# Designing a nanobody against archaeal acylphosphatase

Target, an archaeal acylphosphatase: MKMKRRVHIKIKGRVQGVFFRVALKEKAKALHIQGWVKNAGDDVEAVFEGENENIKHLLEFCIIGPKGAKVTGIDIDEEAFLDGFTDFTQE

Starting nanobody, numbered sequentially along the chain: QVQLVESGGGLVQAGGSLRLSCAASGFTVDDYNMAWFRRAPGKEREFVAAIYTGIDFTYYTDSVKGRFTISRDHAKNTVSLQMNSLRPEDTAVYYCARSDSWIITPEEESYNYWGQGTRVTVSA

Predicted structure:
């Protein structure tokens, strides 16, 4: 059982121009998750570090997406936890 | 040879419960993203629930959250869907599916292998 995790994700679909990054940053901060979110090509790309259960809640949010978004999939890679962030930033 | 066989469907009164099972052969269920979809009469097949390998993640469509639970059993090499508080709207043929992709997705096109389905009928 992992207490803290780091995941690197790409969110695919109609995910840009719909305030996705703003909504994700707000949800991540509320869940005490650090990392970053940015647009990457046609995707939204992010890294999350934090408590495993909170990361699961944030992933559920990512699948739903904010109003106007249509998420067609999320590519997830787990990475070694580095405790590498102090905040959650939007690019 | 990948094969998925669903069982456990049947007729049940509204408010009742059923447990569906998906027996897998040719692969280990723990190694792949697995999902349940359903097709109601006259409708397109829709996503119900998925269980993601690697990060112990489950995801449900909104209409079944809190009522349905997806799980897998390593020893029996099965994926199950426990369905509680059933409603007439849950009437459908339920399909088990496996994805070759590591992507978490409710999209039908991301699932490569399908069972033949098991029919669930929920009467008022």
């Amino acid at each position: 059982m992992k207490m803290k995790r780091r995941v690197h994700i790409k969110i695919k679909g109609r995910v840009q121009g719909v305030f996705f990054r703003v909504a994700l940053k707000e949800k991540a901060k509320a869940l005490h998750i650090q990392g970053w979110v940015k647009n990457a090509g046609d995707d939204v790309e992010a890294v999350f570090e934090g408590e495993n259960e909170n990361i699961k809640h944030l992933l559920e949010f990512c699948i739903i997406g904010p109003k106007g978004a249509k998420v067609t999939g999320i590519d997830i890679d787990e990475e070694a936890f580095l405790d590498g962030f102090t905040d959650f930033t939007q690019e | 040879q990948v094969q998925l066989v669903e069982s456990g469907g049947g007729l049940v009164q509204a408010g009742g419960s059923l447990r569906l099972s998906c027996a897998a052969s040719g692969f280990t269920v723990d190694d792949y993203n697995m999902a349940w979809f359903r097709r109601a009469p006259g409708k397109e097949r829709e996503f119900v629930a998925a269980i993601y390998t690697g990060i112990d993640f489950t995801y449900y469509t909104d209409s079944v959250k809190g009522r349905f639970t997806i799980s897998r059993d390593h020893a029996k090499n099965t994926v199950s869907l426990q369905m509680n508080s059933l409603r007439p709207e849950d009437t459908a043929v339920y399909y088990c599916a496996r994805s070759d992709s590591w992507i978490i997705t409710p999209e039908e096109e991301s699932y490569n292998y399908w069972g033949q389905g098991t029919r669930v009928t929920v009467s008022a």

All structures and binding outcomes here are computed predictions, not experimental measurements.

## 1. Binder positions 52 and 57

Problem: Would a variant with Y to L at position 52 and F to Y at position 57, both in CDR2, be a stronger or weaker candidate for binding?

Solution: Weaker, the prediction suggests. Neither design has a reliable bound pose, so contacts cannot explain why. The starting design remains the baseline.

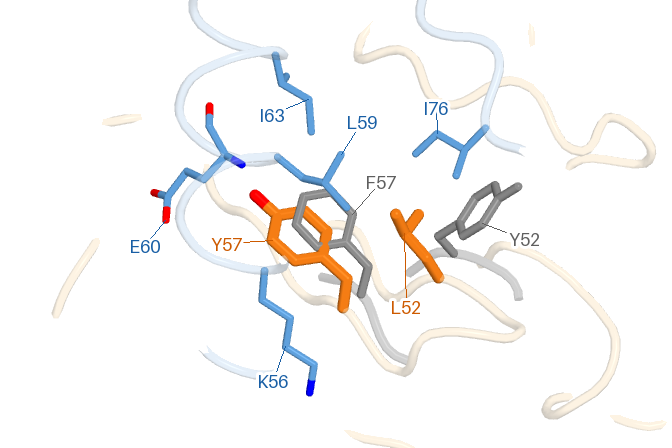
Y to L at position 52 and F to Y at position 57 (old side chains gray, new orange), with target K56, L59, E60, I63 and I76 (blue). The close-ups each come from a single predicted structure, whose polar contacts are dashed; the text goes by what most predictions agree on, which may be fewer bonds.

## 2. Binder position 59

Problem: What is Y to L at position 59, in CDR2, likely to do to binding?

Solution: Likely nothing, as modelled. The nanobody's placement stays uncertain with either side chain, and the baseline keeps Y59.

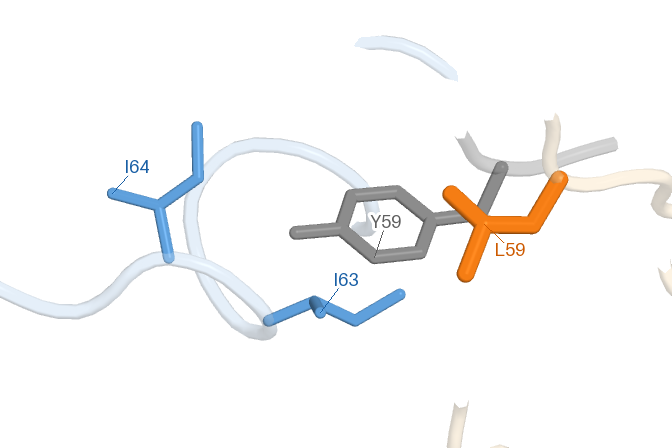
Y to L at position 59, with target I63 and I64.

## 3. Binder positions 54 and 107

Problem: Would I regret ordering G to V at position 54 in CDR2 with E to L at position 107 in CDR3?

Solution: No, predicted binding improves greatly. A credible pose appears, with binder V54 against target I76 and binder L107 against target T72, both strand residues. Nonpolar side chains plausibly help the loops settle on this strand, though neither mutation can be credited alone. This variant becomes the baseline.

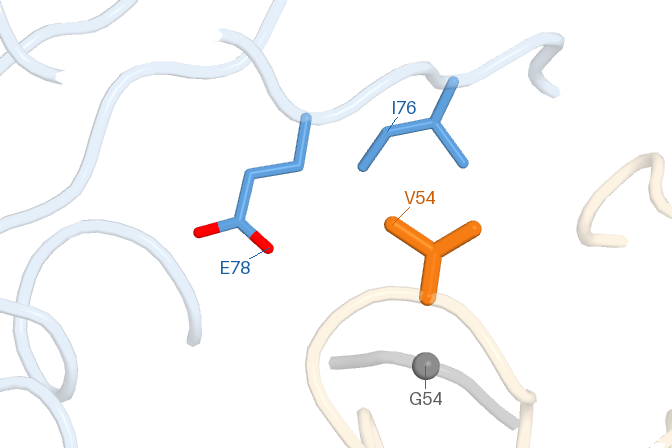
G to V at position 54, with target I76 and E78.

## 4. Binder positions 104 and 107

Problem: Is a variant with I to Y at position 104 and L to S at position 107, both in CDR3, a poorer binder than the baseline?

Solution: Yes, it is predicted to be poorer. Binder I104 lies against target I63 and I76 and forms a backbone-to-backbone hydrogen bond with target I74. Y104 keeps only the I63 contact, and S107 lets go of target T72.

Nearby, binder I103 loses its packing against target I74 and D75, while binder T105 trades its hydrogen bond to T72 for simple contact. The bulky ring may lift CDR3 off the strand, though serine could contribute. Both mutations are dropped.

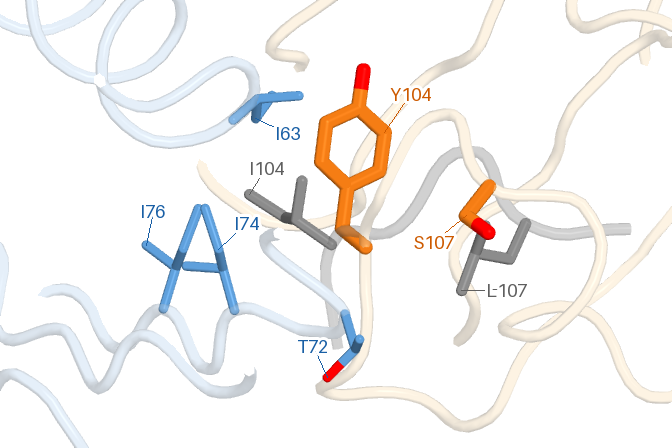
I to Y at position 104 and L to S at position 107, with target I63, T72, I74 and I76.

## 5. Binder positions 57 and 105

Problem: Evaluate F to N at position 57 in CDR2 with T to L at position 105 in CDR3: better binder, worse or equivalent?

Solution: Far worse, by prediction. In the baseline, F57 rests on target helix residues K56, L59, E60 and I63, and T105 hydrogen-bonds to the backbone of target T72. Asparagine lacks the broad nonpolar face and leucine lacks the hydroxyl, so either could explain why the variant has no dependable pose. The baseline stands.

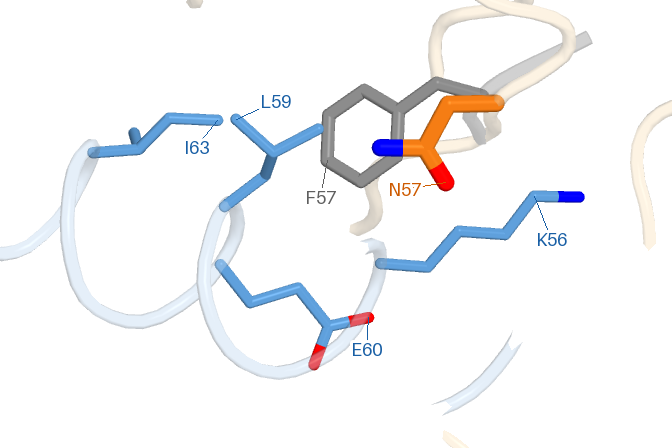
F to N at position 57, overlaid on the earlier pose, with target K56, L59, E60 and I63.

## 6. Binder position 54

Problem: Does V to M at position 54, in CDR2, disrupt association with the target?

Solution: Yes, modelled association suffers badly. Valine sits against target I76, whereas methionine meets target D77 instead. Binder I55 loses its packing with target K56, and its backbone hydrogen bond moves to target R5, while binder D56 gains one to K56. The longer side chain seems to shift the loop, and V54 stays.

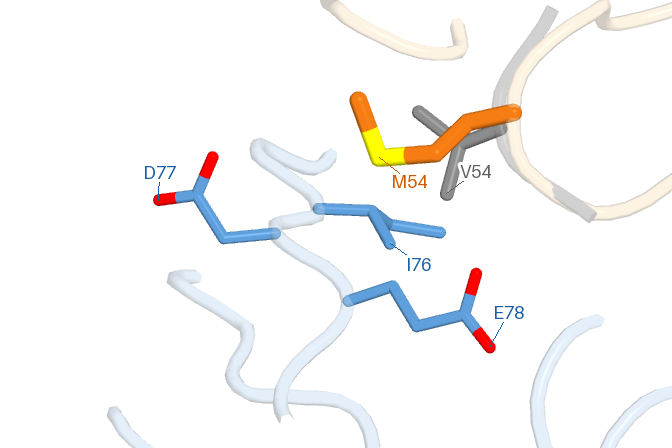
V to M at position 54, with target I76, D77 and E78.

## 7. Binder position 105

Problem: Would T to N at position 105, in CDR3, make a stronger or weaker candidate?

Solution: Neither; the predictions are equivalent. Asparagine, also small and polar, preserves the hydrogen bond to the backbone of target T72. It also packs against that residue, while binder L107 ceases to. The baseline keeps T105.

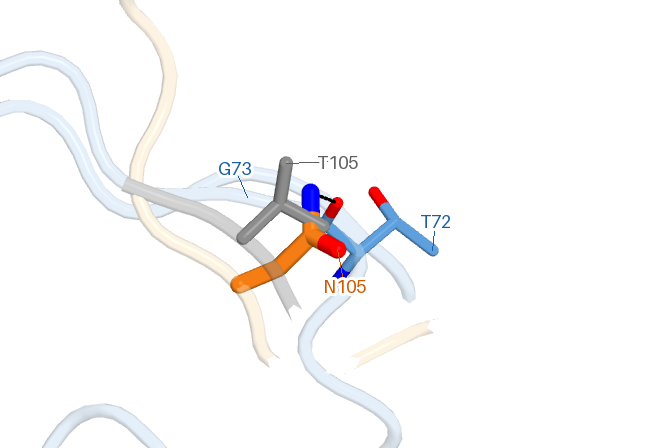
T to N at position 105, with target T72 and G73.

## 8. Binder position 59

Problem: What is Y to K at position 59, in CDR2, likely to do to binding?

Solution: It is expected to diminish it sharply. Binder Y59 covers E60 and I63 on the target helix, and with lysine the pose becomes uncertain. A positive charge near E60 looks attractive, but apparently cannot replace the ring's packing surface. Y59 stays.

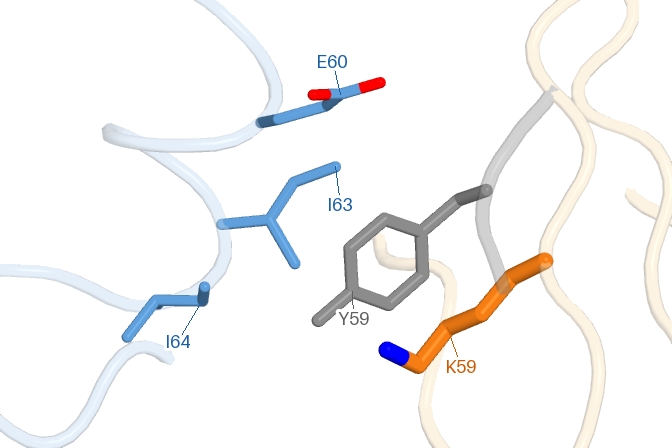
Y to K at position 59, with target E60, I63 and I64.

## 9. Binder positions 56 and 103

Problem: Would I regret ordering D to Y at position 56 in CDR2 with I to N at position 103 in CDR3?

Solution: Probably; computed binding gets much worse. Binder I103 lies along target G73, I74 and D75, whereas N103 only brushes the latter two. Binder D56 grazes target K56, and Y56 merely grazes K56 and R5. Binder I55 also loses its packing and backbone hydrogen bond with K56. Both loops loosen, so either mutation may be responsible, and neither is kept.

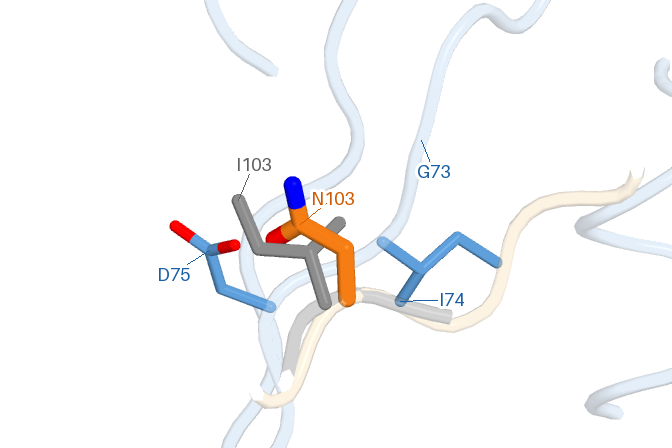
I to N at position 103, with target G73, I74 and D75.

## 10. Binder position 103

Problem: Is the variant with I to E at position 103, in CDR3, a poorer binder than the baseline?

Solution: No, it is predicted to be far better. Glutamate gives up packing on target G73 and D75, keeps I74, and reaches target K12 to pack and form a salt bridge. That pairing appears to outweigh the nearby negative charge of D75. E103 joins the baseline.

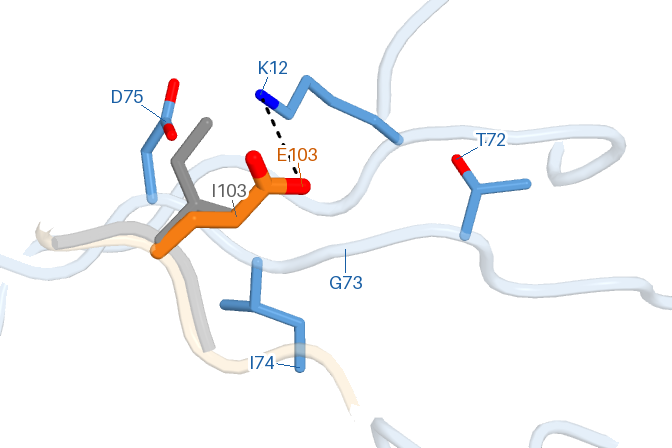
I to E at position 103, with target K12, G73, I74 and D75.

## 11. Binder position 58

Problem: Evaluate T to E at position 58, in CDR2: better binder, worse or equivalent?

Solution: Equivalent, as computed. Both residues only skim target E60, probably too lightly for the added charge to matter. T58 stays.

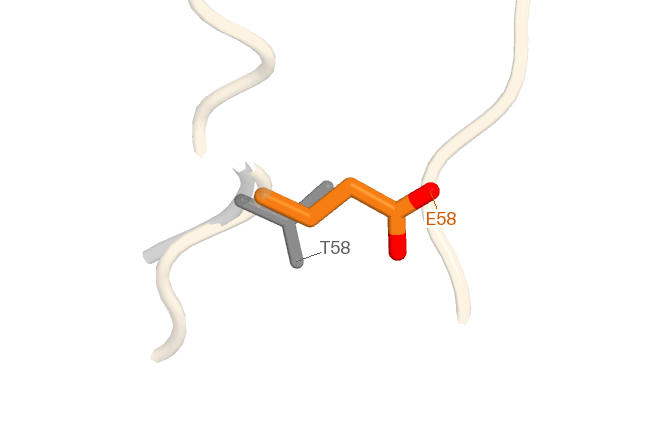
T to E at position 58, with no target residue close enough to draw.

## 12. Binder positions 55 and 56

Problem: Do I to D at position 55 and D to Y at position 56, both in CDR2, disrupt association?

Solution: Yes, severely in the prediction, and no clear pose remains. In the baseline, binder I55 nestles among target R5, K56 and E78, with a backbone hydrogen bond to K56, which binder D56 only grazes. Aspartate at 55 removes nonpolar surface and may repel E78. However, Y56 also appears in variant 9 and may share the blame. Both mutations are discarded.

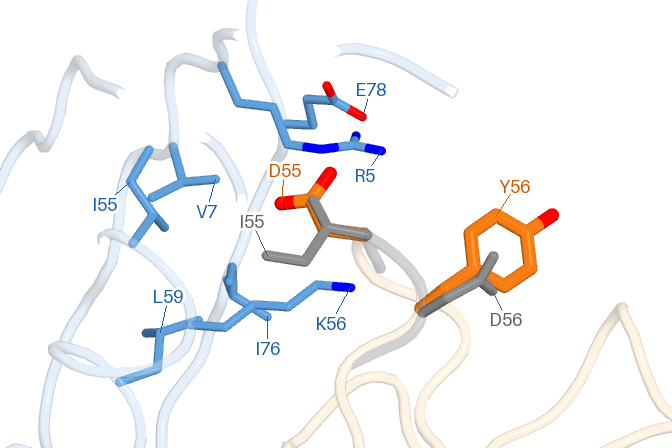
I to D at position 55 and D to Y at position 56, overlaid on the earlier pose, with target residues including R5, K56 and E78.

## 13. Binder positions 57 and 103

Problem: Would F to E at position 57 in CDR2 with E to H at position 103 in CDR3 make a stronger or weaker candidate?

Solution: Much weaker, it seems from the model, with no trustworthy pose. Glutamate replaces the ring that rests on the target helix and would put negative charge beside target E60. Histidine removes the charge that pairs with target K12. Either loss could matter, and the baseline is unchanged.

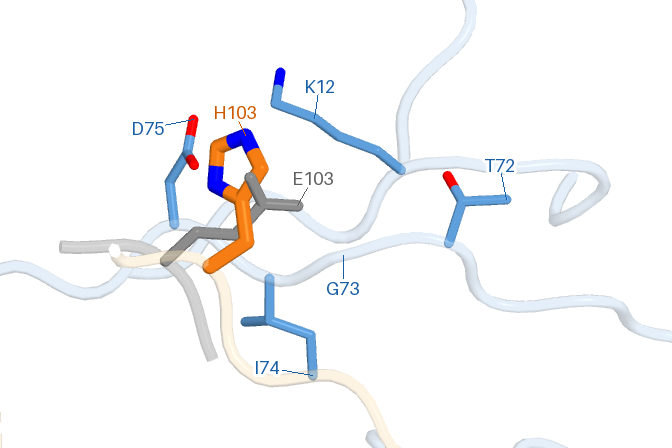
E to H at position 103, with target K12, G73, I74 and D75.

## 14. Binder position 103

Problem: What is E to T at position 103, in CDR3, likely to do to binding?

Solution: Likely diminish it, by prediction. Threonine contacts target G73 and I74 and hydrogen-bonds to D75, relieving the like-charge pairing, but it loses target K12. This single mutation suggests that the salt bridge is worth more than those gains. E103 stays.

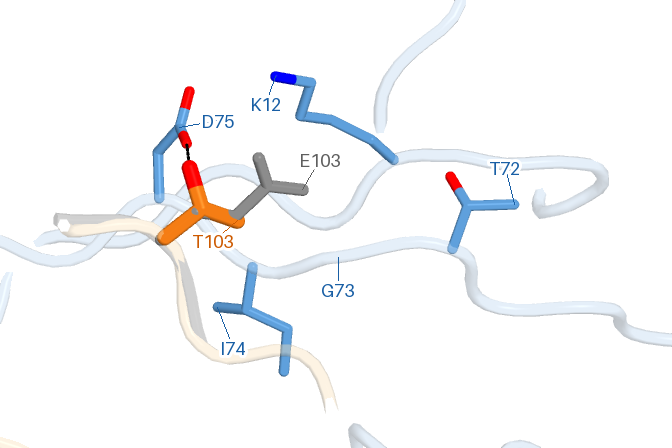
E to T at position 103, with target K12, G73, I74 and D75.

## 15. Binder positions 59 and 103

Problem: Would I regret ordering Y to W at position 59 in CDR2 with E to H at position 103 in CDR3?

Solution: Probably; predicted binding falls steeply. Binder W59 keeps target I63 but loses E60. Binder H103 lies along target G73, I74 and D75 and hydrogen-bonds to D75, and binder Y52 now meets target I76. These contacts apparently cannot offset losing the salt bridge to target K12 and altering the ring at 59. Neither mutation is kept.

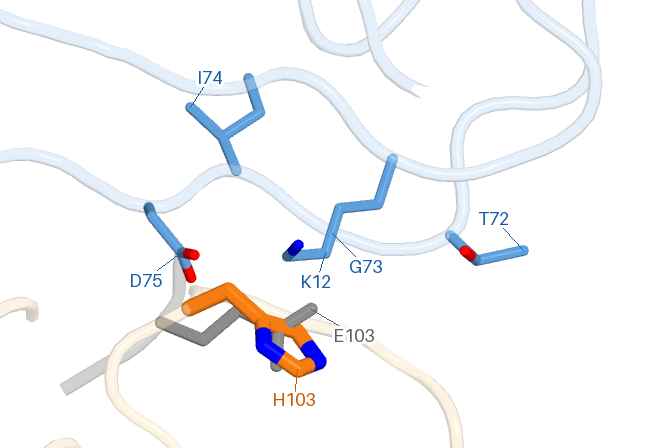
E to H at position 103, with target K12, G73, I74 and D75.

## 16. Binder positions 52 and 111

Problem: Is a variant with Y to F at position 52 in CDR2 and Y to W at position 111 in CDR3 a poorer binder than the baseline?

Solution: No, it is modelled as a better binder. Neither position touches the target consistently, before or after, so contacts do not explain the gain. An effect on loop shape is possible. Both mutations enter the baseline.

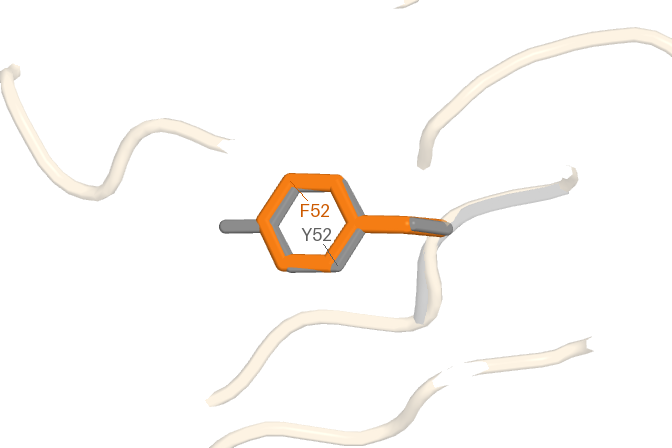
Y to F at position 52, with no target residue close enough to draw.

## 17. Binder positions 57 and 106

Problem: Evaluate F to L at position 57 in CDR2 with P to M at position 106 in CDR3: better binder, worse or equivalent?

Solution: Equivalent, as predicted. Binder L57 keeps only target K56 from the ring's helix contacts, while M106 meets target I63 as proline does. Binder I55 moves from target K56 and E78 to L59, binder E103 gains target G73, and framework K65 loses its salt bridge to target E60. The repacking may balance the losses. The baseline stands.

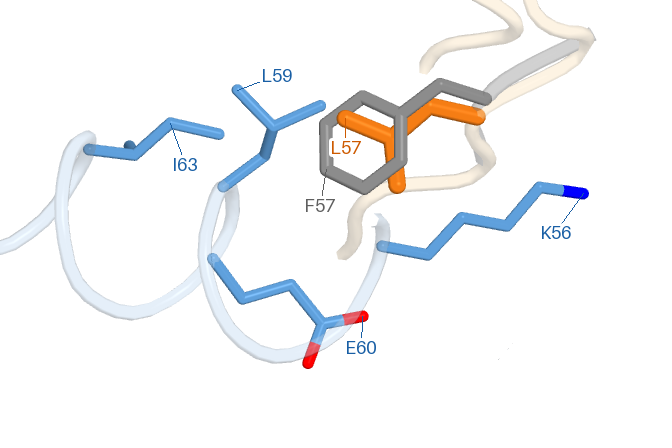
F to L at position 57, with target K56, L59, E60 and I63.

## 18. Binder position 31

Problem: Does D to N at position 31, in CDR1, disrupt association?

Solution: No, computed association is essentially unaffected. Neither residue makes lasting contact with the target, which may be why the charge is dispensable. D31 stays.

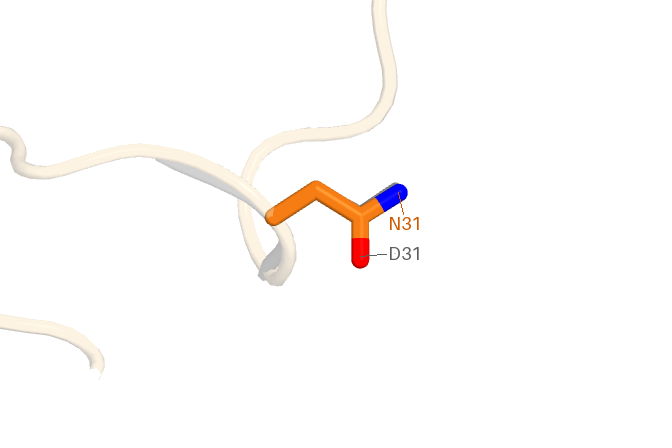
D to N at position 31, with no target residue close enough to draw.

## What the predictions favor

The best design overall is variant 16: QVQLVESGGGLVQAGGSLRLSCAASGFTVDDYNMAWFRRAPGKEREFVAAIFTVIDFTYYTDSVKGRFTISRDHAKNTVSLQMNSLRPEDTAVYYCARSDSWEITPLEESWNYWGQGTRVTVSA

It carries F52, V54, E103, L107 and W111, and is predicted to bind far better than the start, with a confidently modelled interface.

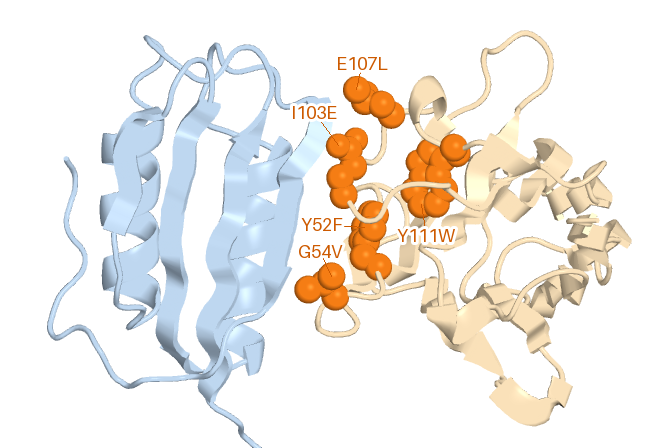
The final complex, with the target pale blue, the binder pale orange and side chains that differ from the start as orange spheres.

In CDR2, the predictions favor nonpolar packing: compact V54 on target I76, I55 among target R5, K56 and E78, and the rings of F57 and Y59 on the target helix around E60 and I63. Backbone hydrogen bonds to target K56 and a salt bridge from binder K65 to E60 accompany them. Leucine is tolerated at 57, at least alongside M106.

In CDR3, they favor an acidic residue at 103 that reaches target K12, and isoleucine at 104, between target I63 and I76 with its backbone bonded to I74. Position 105 suits threonine or asparagine, hydrogen-bonded to the backbone of target T72. Binder P106 and L107 add packing on target I63 and T72, respectively, while F52 and W111 are favored as a pair without steady contact.

The predictions argue against methionine at 54, lysine at 59 and giving up the charge at 103. Less certainly, since the mutations come in pairs, they also disfavor polar or charged replacements at 55 and 57, tyrosine at 56 or 104, and leucine at 105.